# Reshaping an antibody interface against a glutaredoxin domain

Our target was a glutaredoxin domain-containing protein from Bacillota. The site was a mostly helical surface bordered by loops, where hydrophobic side chains lay among charged ones.

Target sequence: MKVVMYGTKACPDCVEAEEILKEKGIQYLYMEFSDNIGYLKRFLTLRDTNLIFDEVKENHWVGVPCFQFQDGSLSLDIDEVVKRADEEA

We began with an antibody Fv, made of heavy chain (HC) and light chain (LC) variable domains: VH: EVQLVQSGAEVKKPGESLKISCKGSGYTSEYGFIGWVRQMPGKGLEWMGMIFDFIGQTYYSEKFKVQVTISADKSISTAYLQWSSLKASDTAMYYCARLDLTADVDRLYWGQGTLVTVSS VL: DIVMTQTPLSLSVTPGQPASISCRSSQSLEDDDGENLLHWYLQKPGQSPQLLIYEASNRESGVPDRFSGSGSGTDFTLKISRVEAEDVGVYYCMQALSAIFTFGQGTKVEIK

Here is the predicted structure of the unmutated complex.
């Protein structure tokens, strides 16, 4: 399974999530905002066009890390990513 | 229209601290960076770093990472550039610039500049 | 940090003659969408920098059509087809691919 992760290394939750992906051997593409500002722009578009961010916006949270699966679906939960990877294995 | 108004010129001595400001208005997007650019007398533009105040994250150029502190106060739409101990080599013009991340074009909106002079 | 190298560092141009400025980056500036995140700025004497060309080849609104940009990847060019007195200043290329932007050294354009 290959997943896209949006985040930044300055965010502790993003650092922890990347460590989990590595430990579990989950193949991922990290769209780290400092490497390419376009990754941040893509994330903000997702944030403004997807209902999973409604609670995030109400609580004034950023919404990172954000995971996008190959079918285009999103999750804000690293445990869901791990679960999907286990089910594919 | 985005406007950035910077604090006035400063004349300081080596070893003194300084905090200069950049107040923004007219933003069309909540998502943006405020960056700082140094221009030493007769020299080119140097990007120092920027703050994404939405996330609370600052990104520093390697050259400036330990030299200055970039911060913001979102409640008054103001970004800051700060030195704990000025050197004569800090004499320069300092611009702030805003990048709006939801615009179709990566356009920087520039402040008018703050001249900082550090001499004994 | 991405290194941006401009050549030449200065130009002295007879009014009405063309000028050409080269900018080279230490890595490709092409994003995933195929856009080159290289911009050209002009800083006129005593002013803040002003955007001329965005994404390598797109002219900013209000910029005369005598300005054009080209290139991709690591090699970019700004051309002024006929230099006028108002074009005097320092031209900078800037990459905005990384969140740590970088400028070229600048090219001073003078009339002579």
């Amino acid at each position: 399974m290959k997943v896209v992760m949006y985040g930044t290394k300055a965010c502790p939750d993003c650092v922890e999530a990347e460590e989990i992906l590595k430990e579990k051997g989950i193949q991922y593409l990290y769209m780290e905002f400092s490497d390419n500002i376009g990754y941040l722009k893509r994330f903000l578009t997702l944030r403004d066009t997807n209902l999973i961010f409604d609670e995030v916006k109400e609580n004034h949270w950023v919404g990172v890390p954000c995971f996008q699966f190959q079918d285009g679906s999103l999750s804000l939960d690293i445990d869901e990513v791990v679960k999907r990877a286990d089910e594919e294995a | 229209e985005v406007q950035l108004v910077q604090s006035g010129a400063e004349v300081k001595k080596p070893g003194e601290s300084l905090k200069i400001s950049c107040k923004g208005s007219g933003y069309t997007s909540e998502y943006g960076f405020i960056g700082w650019v140094r221009q030493m007398p007769g020299k080119g533009l140097e990007w120092m770093g920027m703050i994404f105040d939405f996330i609370g994250q600052t990104y520093y150029s390697e050259k400036f990472k330990v030299q200055v502190t970039i911060s913001a106060d979102k409640s008054i739409s103001t970004a800051y550039l700060q030195w704990s101990s000025l050197k004569a080599s800090d004499t320069a013009m300092y611009y702030c610039a805003r990048l709006d991340l939801t615009a179709d074009v990566d356009r920087l909106y520039w402040g008018q500049g703050t001249l900082v002079t550090v001499s004994s | 940090d991405i290194v941006m190298t401009q050549t030449p560092l200065s130009l002295s141009v007879t009014p009405g003659q063309p000028a050409s400025i080269s900018c080279r980056s230490s890595q490709s500036l092409e994003d995933d969408d195929g856009e080159n995140l290289l911009h050209w700025y002009l800083q006129k004497p005593g002013q803040s920098p002003q955007l001329l060309i965005y994404e390598a080849s797109n002219r900013e609104s209000g910029v005369p059509d005598r300005f054009s940009g080209s290139g991709s990847g690591t090699d970019f060019t700004l051309k002024i087809s006929r230099v006028e007195a108002e074009d005097v200043g320092v031209y900078y290329c800037m990459q905005a691919l990384s969140a740590i932007f970088t400028f070229g050294q600048g090219t001073k354009v003078e009339i002579k």

Every statement about binding here came from a prediction, and the structures, too, were computed rather than measured. Numbering ran sequentially along each chain, and residues without an HC or LC label belonged to the target.

In the starting model, the heavy chain's binding loops, or CDRs, covered target Leu40, Leu44 and Arg47, while CDR-L3 lay along Ser34 to Ile37. Salt bridges joined HC Asp106 to Lys41 and LC Asp32 to Arg42. A script made each candidate by mutating the working design, the best one so far, against which it was then compared.

## HC isoleucine 55 to tyrosine, HC leucine 101 to tryptophan, LC leucine 97 to histidine

The first candidate was predicted to bind far worse and was set aside. Originally, HC Ile55 in CDR-H2 touched Phe33 and Val62, HC Leu101 in CDR-H3 met Leu40 and Leu44, and LC Leu97 in CDR-L3 rested on Asn36. The rings may have crowded the interface, but no reliable pose emerged to show it.

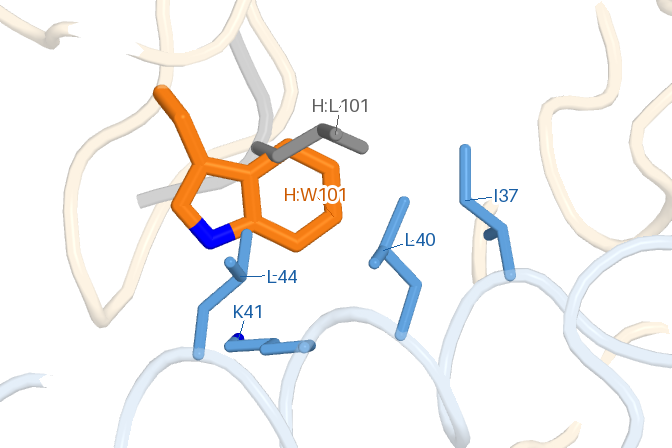
HC leucine 101 to tryptophan, with the old side chain gray, the new one orange, and target Ile37, Leu40, Lys41 and Leu44 blue. The close-ups each come from a single predicted structure, whose polar contacts are dashed; the text counts only contacts that most of the models share.

## HC phenylalanine 33 to leucine, LC leucine 97 to isoleucine

Predicted binding hardly moved, so the starting design stayed. In CDR-H1, HC Leu33 gave up the phenylalanine's contact with Leu40 and only grazed Ile37. LC Ile97 lost the packing on Asn36 but kept the main-chain hydrogen bond to Ile37, a bond that needed no particular side chain.

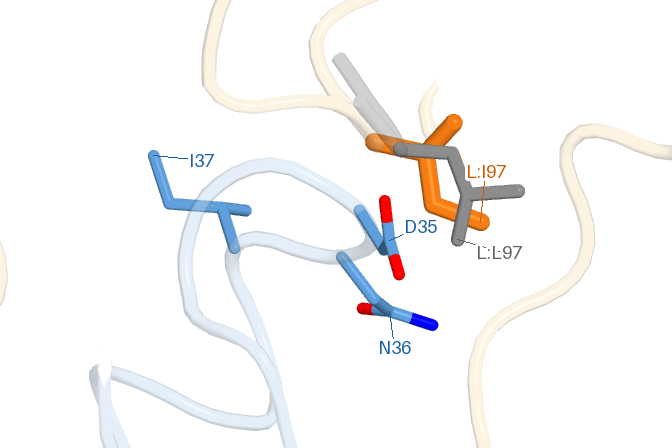
LC leucine 97 to isoleucine, beside target Asp35, Asn36 and Ile37.

## HC isoleucine 55 to tyrosine, LC alanine 99 to histidine

These mutations were predicted to diminish binding and were dropped. HC Tyr55 kept Val62 but traded Phe33 for Thr8. In CDR-L3, LC His99 still hydrogen-bonded to Ser34, though no longer backbone to backbone as alanine had. Either change could have carried the cost.

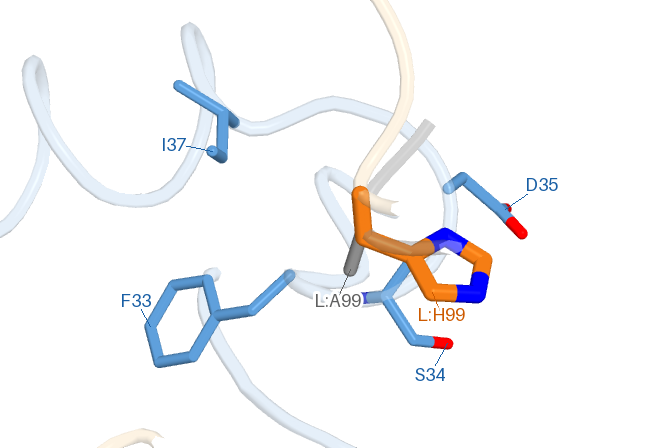
LC alanine 99 to histidine, near target Phe33, Ser34, Asp35 and Ile37.

## HC tyrosine 31 to phenylalanine, HC leucine 101 to phenylalanine, LC alanine 96 to serine

This candidate was predicted to bind much worse, leaving the working design unchanged. In CDR-H1, HC Tyr31 had hydrogen-bonded to Arg47 and Asp48, and phenylalanine lacked its hydroxyl. HC Leu101 had sat against Leu40 and Leu44, while LC Ala96 had only brushed Ile37. Without a trustworthy new pose, the cause remained open.

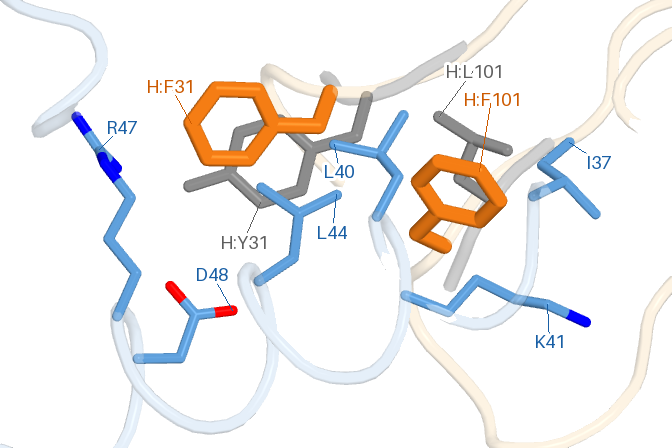
HC leucine 101 and HC tyrosine 31, each to phenylalanine, with target Leu40, Leu44, Arg47 and Asp48.

## HC isoleucine 55 to phenylalanine, LC alanine 99 to leucine

This pair was predicted to boost binding, and both mutations entered the working design. LC Leu99 preserved alanine's packing and backbone bond with Ser34 while reaching Phe33 and Ile37. HC Phe55 held Val62 but let go of Phe33. Leucine's added hydrophobic coverage was a plausible source of the gain, although neither mutation was tested alone.

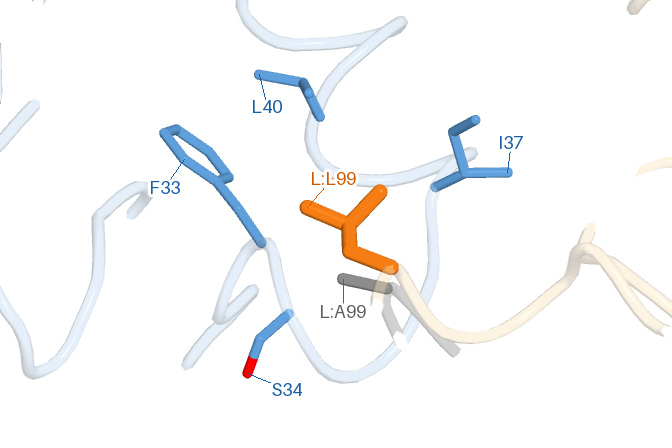
LC alanine 99 to leucine, among target Phe33, Ser34, Ile37 and Leu40.

## HC tyrosine 31 to isoleucine, HC phenylalanine 54 to valine, LC aspartate 32 to tyrosine

Predicted binding fell sharply, and the candidate was discarded. HC Ile31 lost the tyrosine's hydrogen bonds, HC Val54 in CDR-H2 left Arg47, and both met Val62 in a shifted pose. In CDR-L1, LC Tyr32 lay against Met31, Tyr39 and Arg42 but could not form a salt bridge. The new packing apparently did not repay the lost polar interactions.

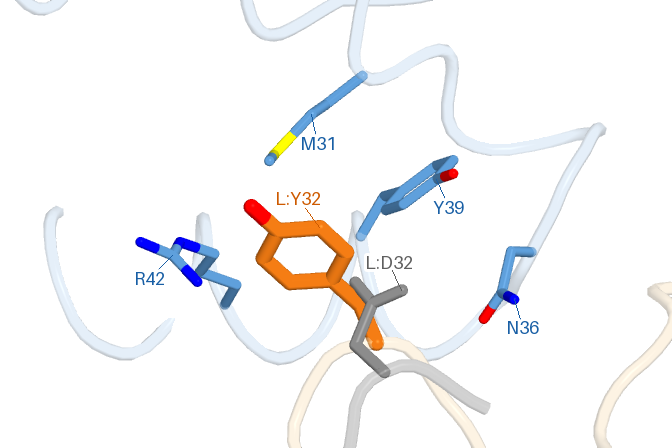
LC aspartate 32 to tyrosine, with target Met31, Asn36, Tyr39 and Arg42.

## HC tyrosine 31 to methionine, LC leucine 97 to glutamine

The result was predicted to bind far worse and was not kept. HC Met31 touched Leu44 and Arg47 but made none of tyrosine's hydrogen bonds. LC Gln97 retained the backbone bond to Ile37, yet neighbouring LC Ser98 and LC Leu99 lost theirs to Ser34, suggesting that both chains had loosened their hold.

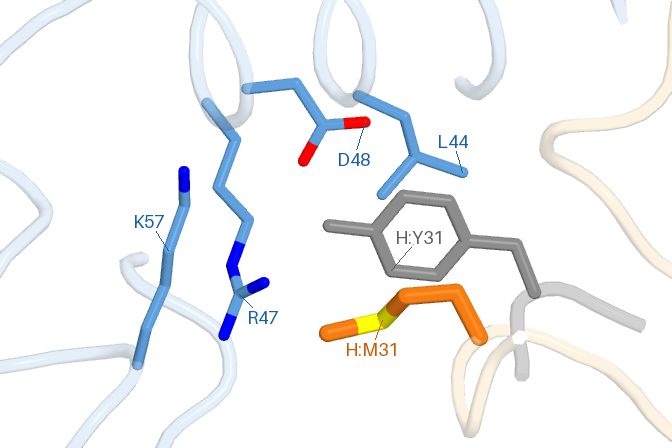
HC tyrosine 31 to methionine, near target Leu44, Arg47, Asp48 and Lys57.

## HC glutamine 57 to isoleucine, HC threonine 102 to serine

This candidate was predicted to bind better and became the working design. In CDR-H2, HC Gln57 had rested on Ala10, whereas isoleucine only skimmed Thr8, Ala10 and Val62. HC position 102, in CDR-H3, made no lasting contact either way.

Elsewhere, HC Phe33 picked up Leu40 and HC Phe52 picked up Leu44, but HC Leu101 left Leu44, and Arg47 lost its bond to HC Tyr31 and its packing with HC Phe54. Those exchanges offered no clear explanation for the gain.

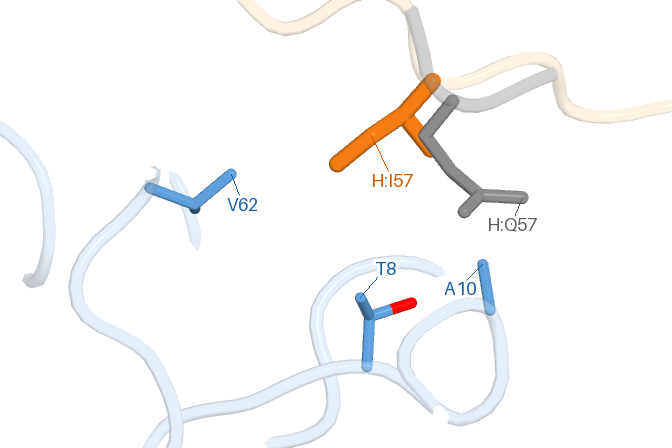
HC glutamine 57 to isoleucine, beside target Thr8, Ala10 and Val62.

## HC glycine 32 to tyrosine, HC phenylalanine 54 to tyrosine, LC serine 98 to threonine

Together, these mutations were predicted to boost binding, and all were carried forward. Where phenylalanine had come to graze Arg47, HC Tyr54 both lay against it and hydrogen-bonded to it, a natural pairing for a hydroxyl-bearing ring and an arginine. LC Thr98 exchanged serine's bond to Ser34 for packing on Asp35, and HC Phe55 gained Phe43. HC Tyr32, like glycine, had no persistent target contact. The credit could not be divided.

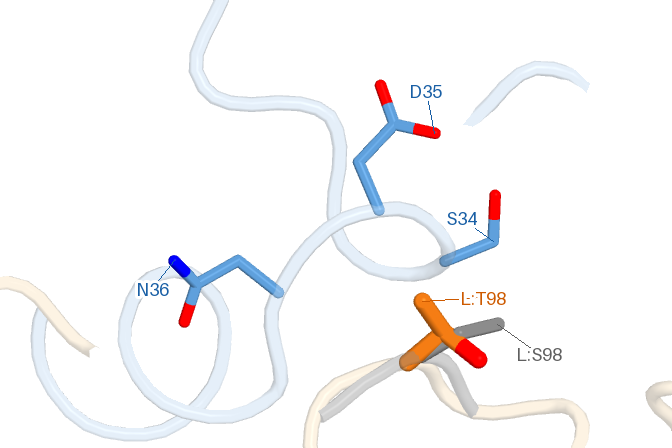
LC serine 98 to threonine, alongside target Ser34, Asp35 and Asn36.

## HC phenylalanine 55 to tryptophan, LC leucine 99 to tryptophan

The tryptophans were predicted to diminish binding greatly, and neither stayed. HC Phe55 had by now settled against Phe43, Leu44, Arg47 and Val62; tryptophan kept only Val62 and turned to Thr8, Phe33 and Val64. LC Trp99 spread onto Asn36 and Leu40 and bonded to Phe33's backbone, but lost the main-chain bond to Ser34. The extra bulk seemed to displace useful interactions.

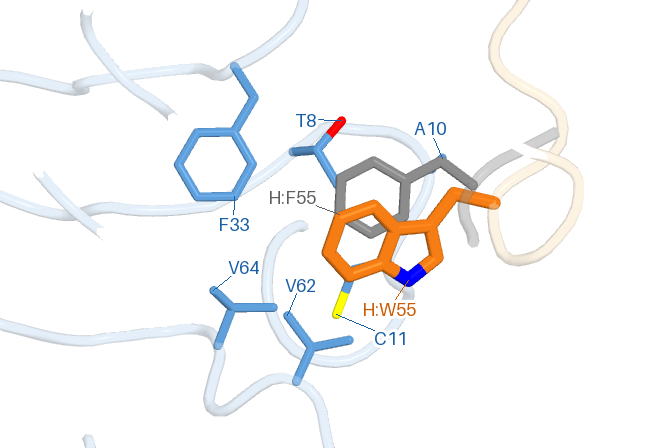
HC phenylalanine 55 to tryptophan, with the old binder laid onto the new pose, near target Thr8, Phe33, Val62 and Val64.

## HC tyrosine 54 to aspartate, LC aspartate 31 to tryptophan, LC leucine 97 to arginine

This combination was predicted to bind worse, so the working design stood. You might have expected HC Asp54 to pair with Arg47, but it made no stable contact where tyrosine had. LC Trp31 covered Asn36 and Gly38, improving on aspartate's faint touch, and LC Arg97 added a bond to Asp35's backbone. Losing the ring, and bringing HC Glu30 near the like-charged Asp48, may have outweighed those additions.

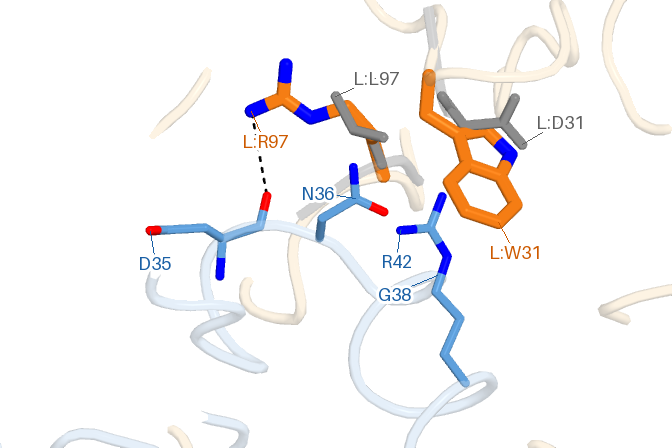
LC leucine 97 to arginine and LC aspartate 31 to tryptophan, with target Asp35, Asn36, Gly38 and Arg42.

## LC leucine 97 to phenylalanine, LC threonine 98 to serine

The candidate was predicted to bind about as well as the working design, which remained in place. LC Phe97 kept the backbone bond to Ile37 and added packing on Asn36, while LC Ser98 retained only a trace of threonine's contact with Asp35. The changes may have cancelled, or each may have mattered little.

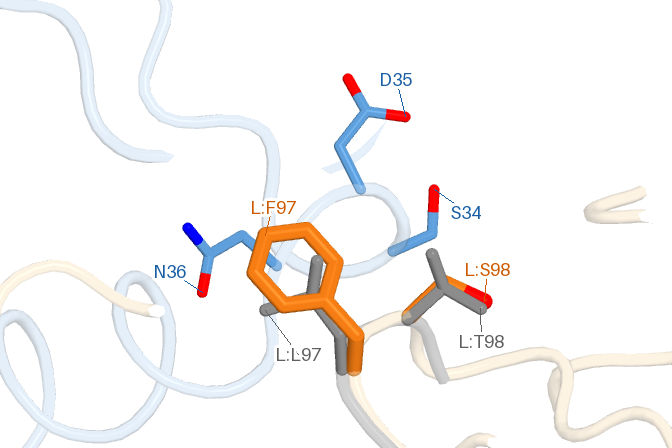
LC leucine 97 to phenylalanine and LC threonine 98 to serine, beside target Ser34, Asp35 and Asn36.

## HC tyrosine 54 to threonine, LC leucine 99 to lysine

Much worse binding was predicted, and the pair was dropped. HC Thr54 lost tyrosine's hold on Arg47. LC Lys99 maintained the Ser34 contacts but gave up Phe33 and Ile37, hydrophobic partners that probably suited leucine better than a charged side chain.

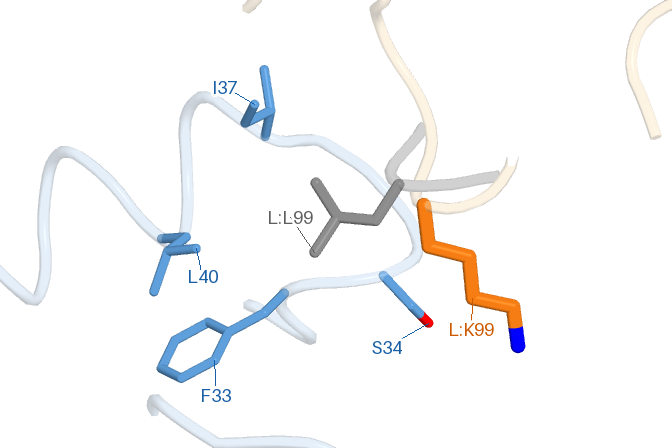
LC leucine 99 to lysine, among target Phe33, Ser34, Ile37 and Leu40.

## LC aspartate 32 to tyrosine, LC leucine 99 to asparagine

These mutations were predicted to diminish binding severely and were left behind. LC Tyr32 still touched Arg42, but the salt bridge was gone. LC Asn99 replaced leucine's hydrophobic packing with contact on Asn36 and hydrogen bonds to the backbone of Asp35 and Ile37. The pose moved, and HC Tyr54 lost its bond to Arg47, so the damage appeared to extend across both chains.

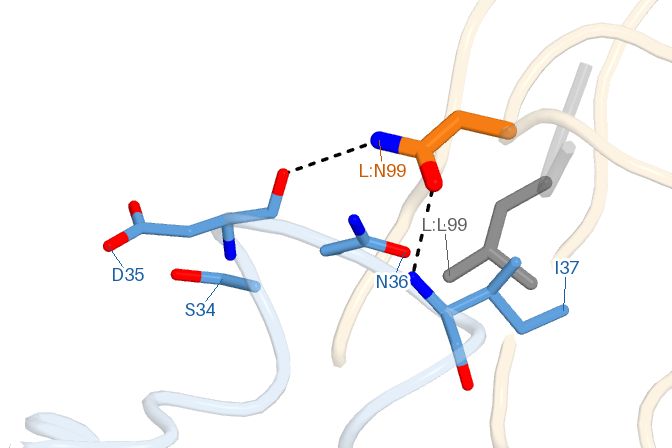
LC leucine 99 to asparagine, with the old binder overlaid on the new pose, along target Ser34, Asp35, Asn36 and Ile37.

## HC phenylalanine 33 to valine, HC phenylalanine 55 to isoleucine

With these smaller side chains, the antibody was predicted to bind far worse, and both phenylalanines stayed. HC Val33 no longer reached Leu40, and HC Ile55 kept Val62 while losing Phe43, Leu44 and Arg47. Reduced coverage of the helical surface was the likely cost.

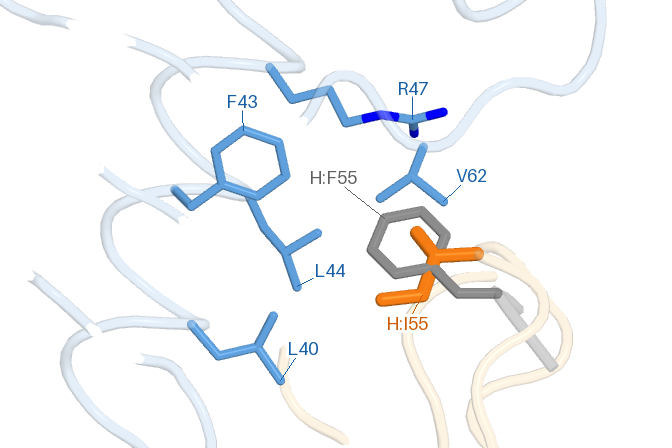
HC phenylalanine 55 to isoleucine, with target Leu40, Phe43, Leu44, Arg47 and Val62.

## HC phenylalanine 55 to aspartate, HC isoleucine 57 to glutamine

This candidate was predicted to bind much worse and was not adopted. HC Asp55 retained only Val62 and formed no salt bridge with Arg47. HC Gln57 regained Ala10, while HC Tyr59 lost its hydrogen bond to Thr8. A short, charged side chain was probably a poor match for the largely hydrophobic patch that phenylalanine had covered.

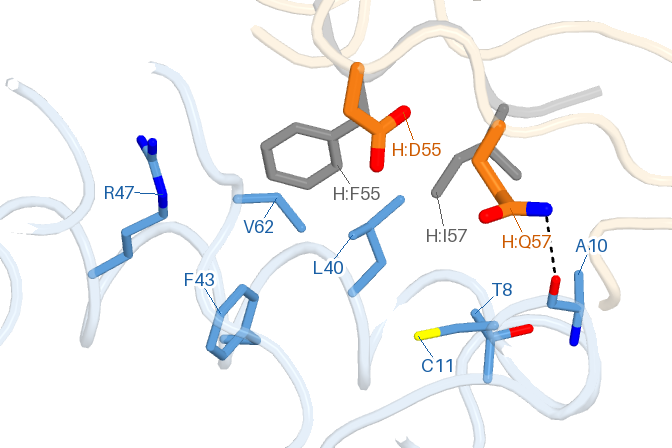
HC phenylalanine 55 to aspartate and HC isoleucine 57 to glutamine, near target Thr8, Ala10, Phe43, Arg47 and Val62.

## The final design and what the target favored

The best design carried HC Tyr32, HC Tyr54, HC Phe55, HC Ile57, HC Ser102, LC Thr98 and LC Leu99, and was predicted to bind far better than the starting antibody.

Final sequence: VH: EVQLVQSGAEVKKPGESLKISCKGSGYTSEYYFIGWVRQMPGKGLEWMGMIFDYFGITYYSEKFKVQVTISADKSISTAYLQWSSLKASDTAMYYCARLDLSADVDRLYWGQGTLVTVSS VL: DIVMTQTPLSLSVTPGQPASISCRSSQSLEDDDGENLLHWYLQKPGQSPQLLIYEASNRESGVPDRFSGSGSGTDFTLKISRVEAEDVGVYYCMQALTLIFTFGQGTKVEIK

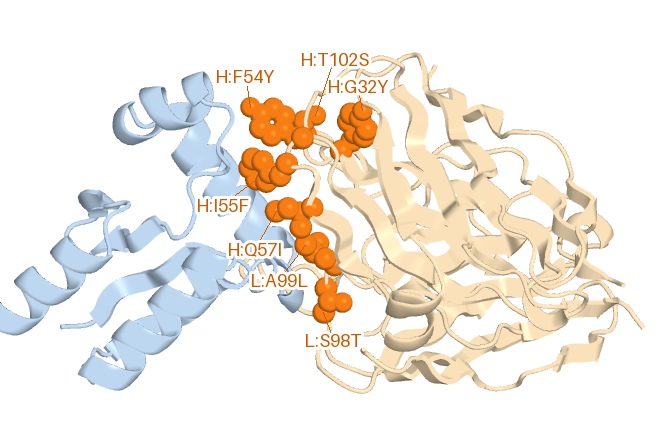
The whole final complex, with the target pale blue, the binder pale orange, and side chains that differed from the start as orange spheres.

So what did this target want? The predictions favored hydrophobic side chains of fitting size: phenylalanine at HC 55 against Phe43, Leu44 and Val62, and leucine at LC 99 against Phe33 and Ile37, with its backbone bond to Ser34 intact. HC Phe33, HC Phe52 and HC Leu101 completed the cover over Ile37, Leu40 and Leu44.

Around that core, the models favored tyrosines at HC 31 and HC 54 to hydrogen-bond with Asp48 and Arg47, and aspartate at LC 32 to pair with Arg42. HC Asp106 and HC Tyr59 held Lys41 and Thr8, though neither was varied. LC 97, bonding through its backbone, appeared to tolerate several hydrophobic side chains.

Because the mutations always came in groups, each preference remained an inference. Within that limit, the predictions argued against tryptophan or polar and charged residues at HC 55 and LC 99, aromatic rings at HC 101, and giving up the flanking tyrosines or the Arg42 salt bridge.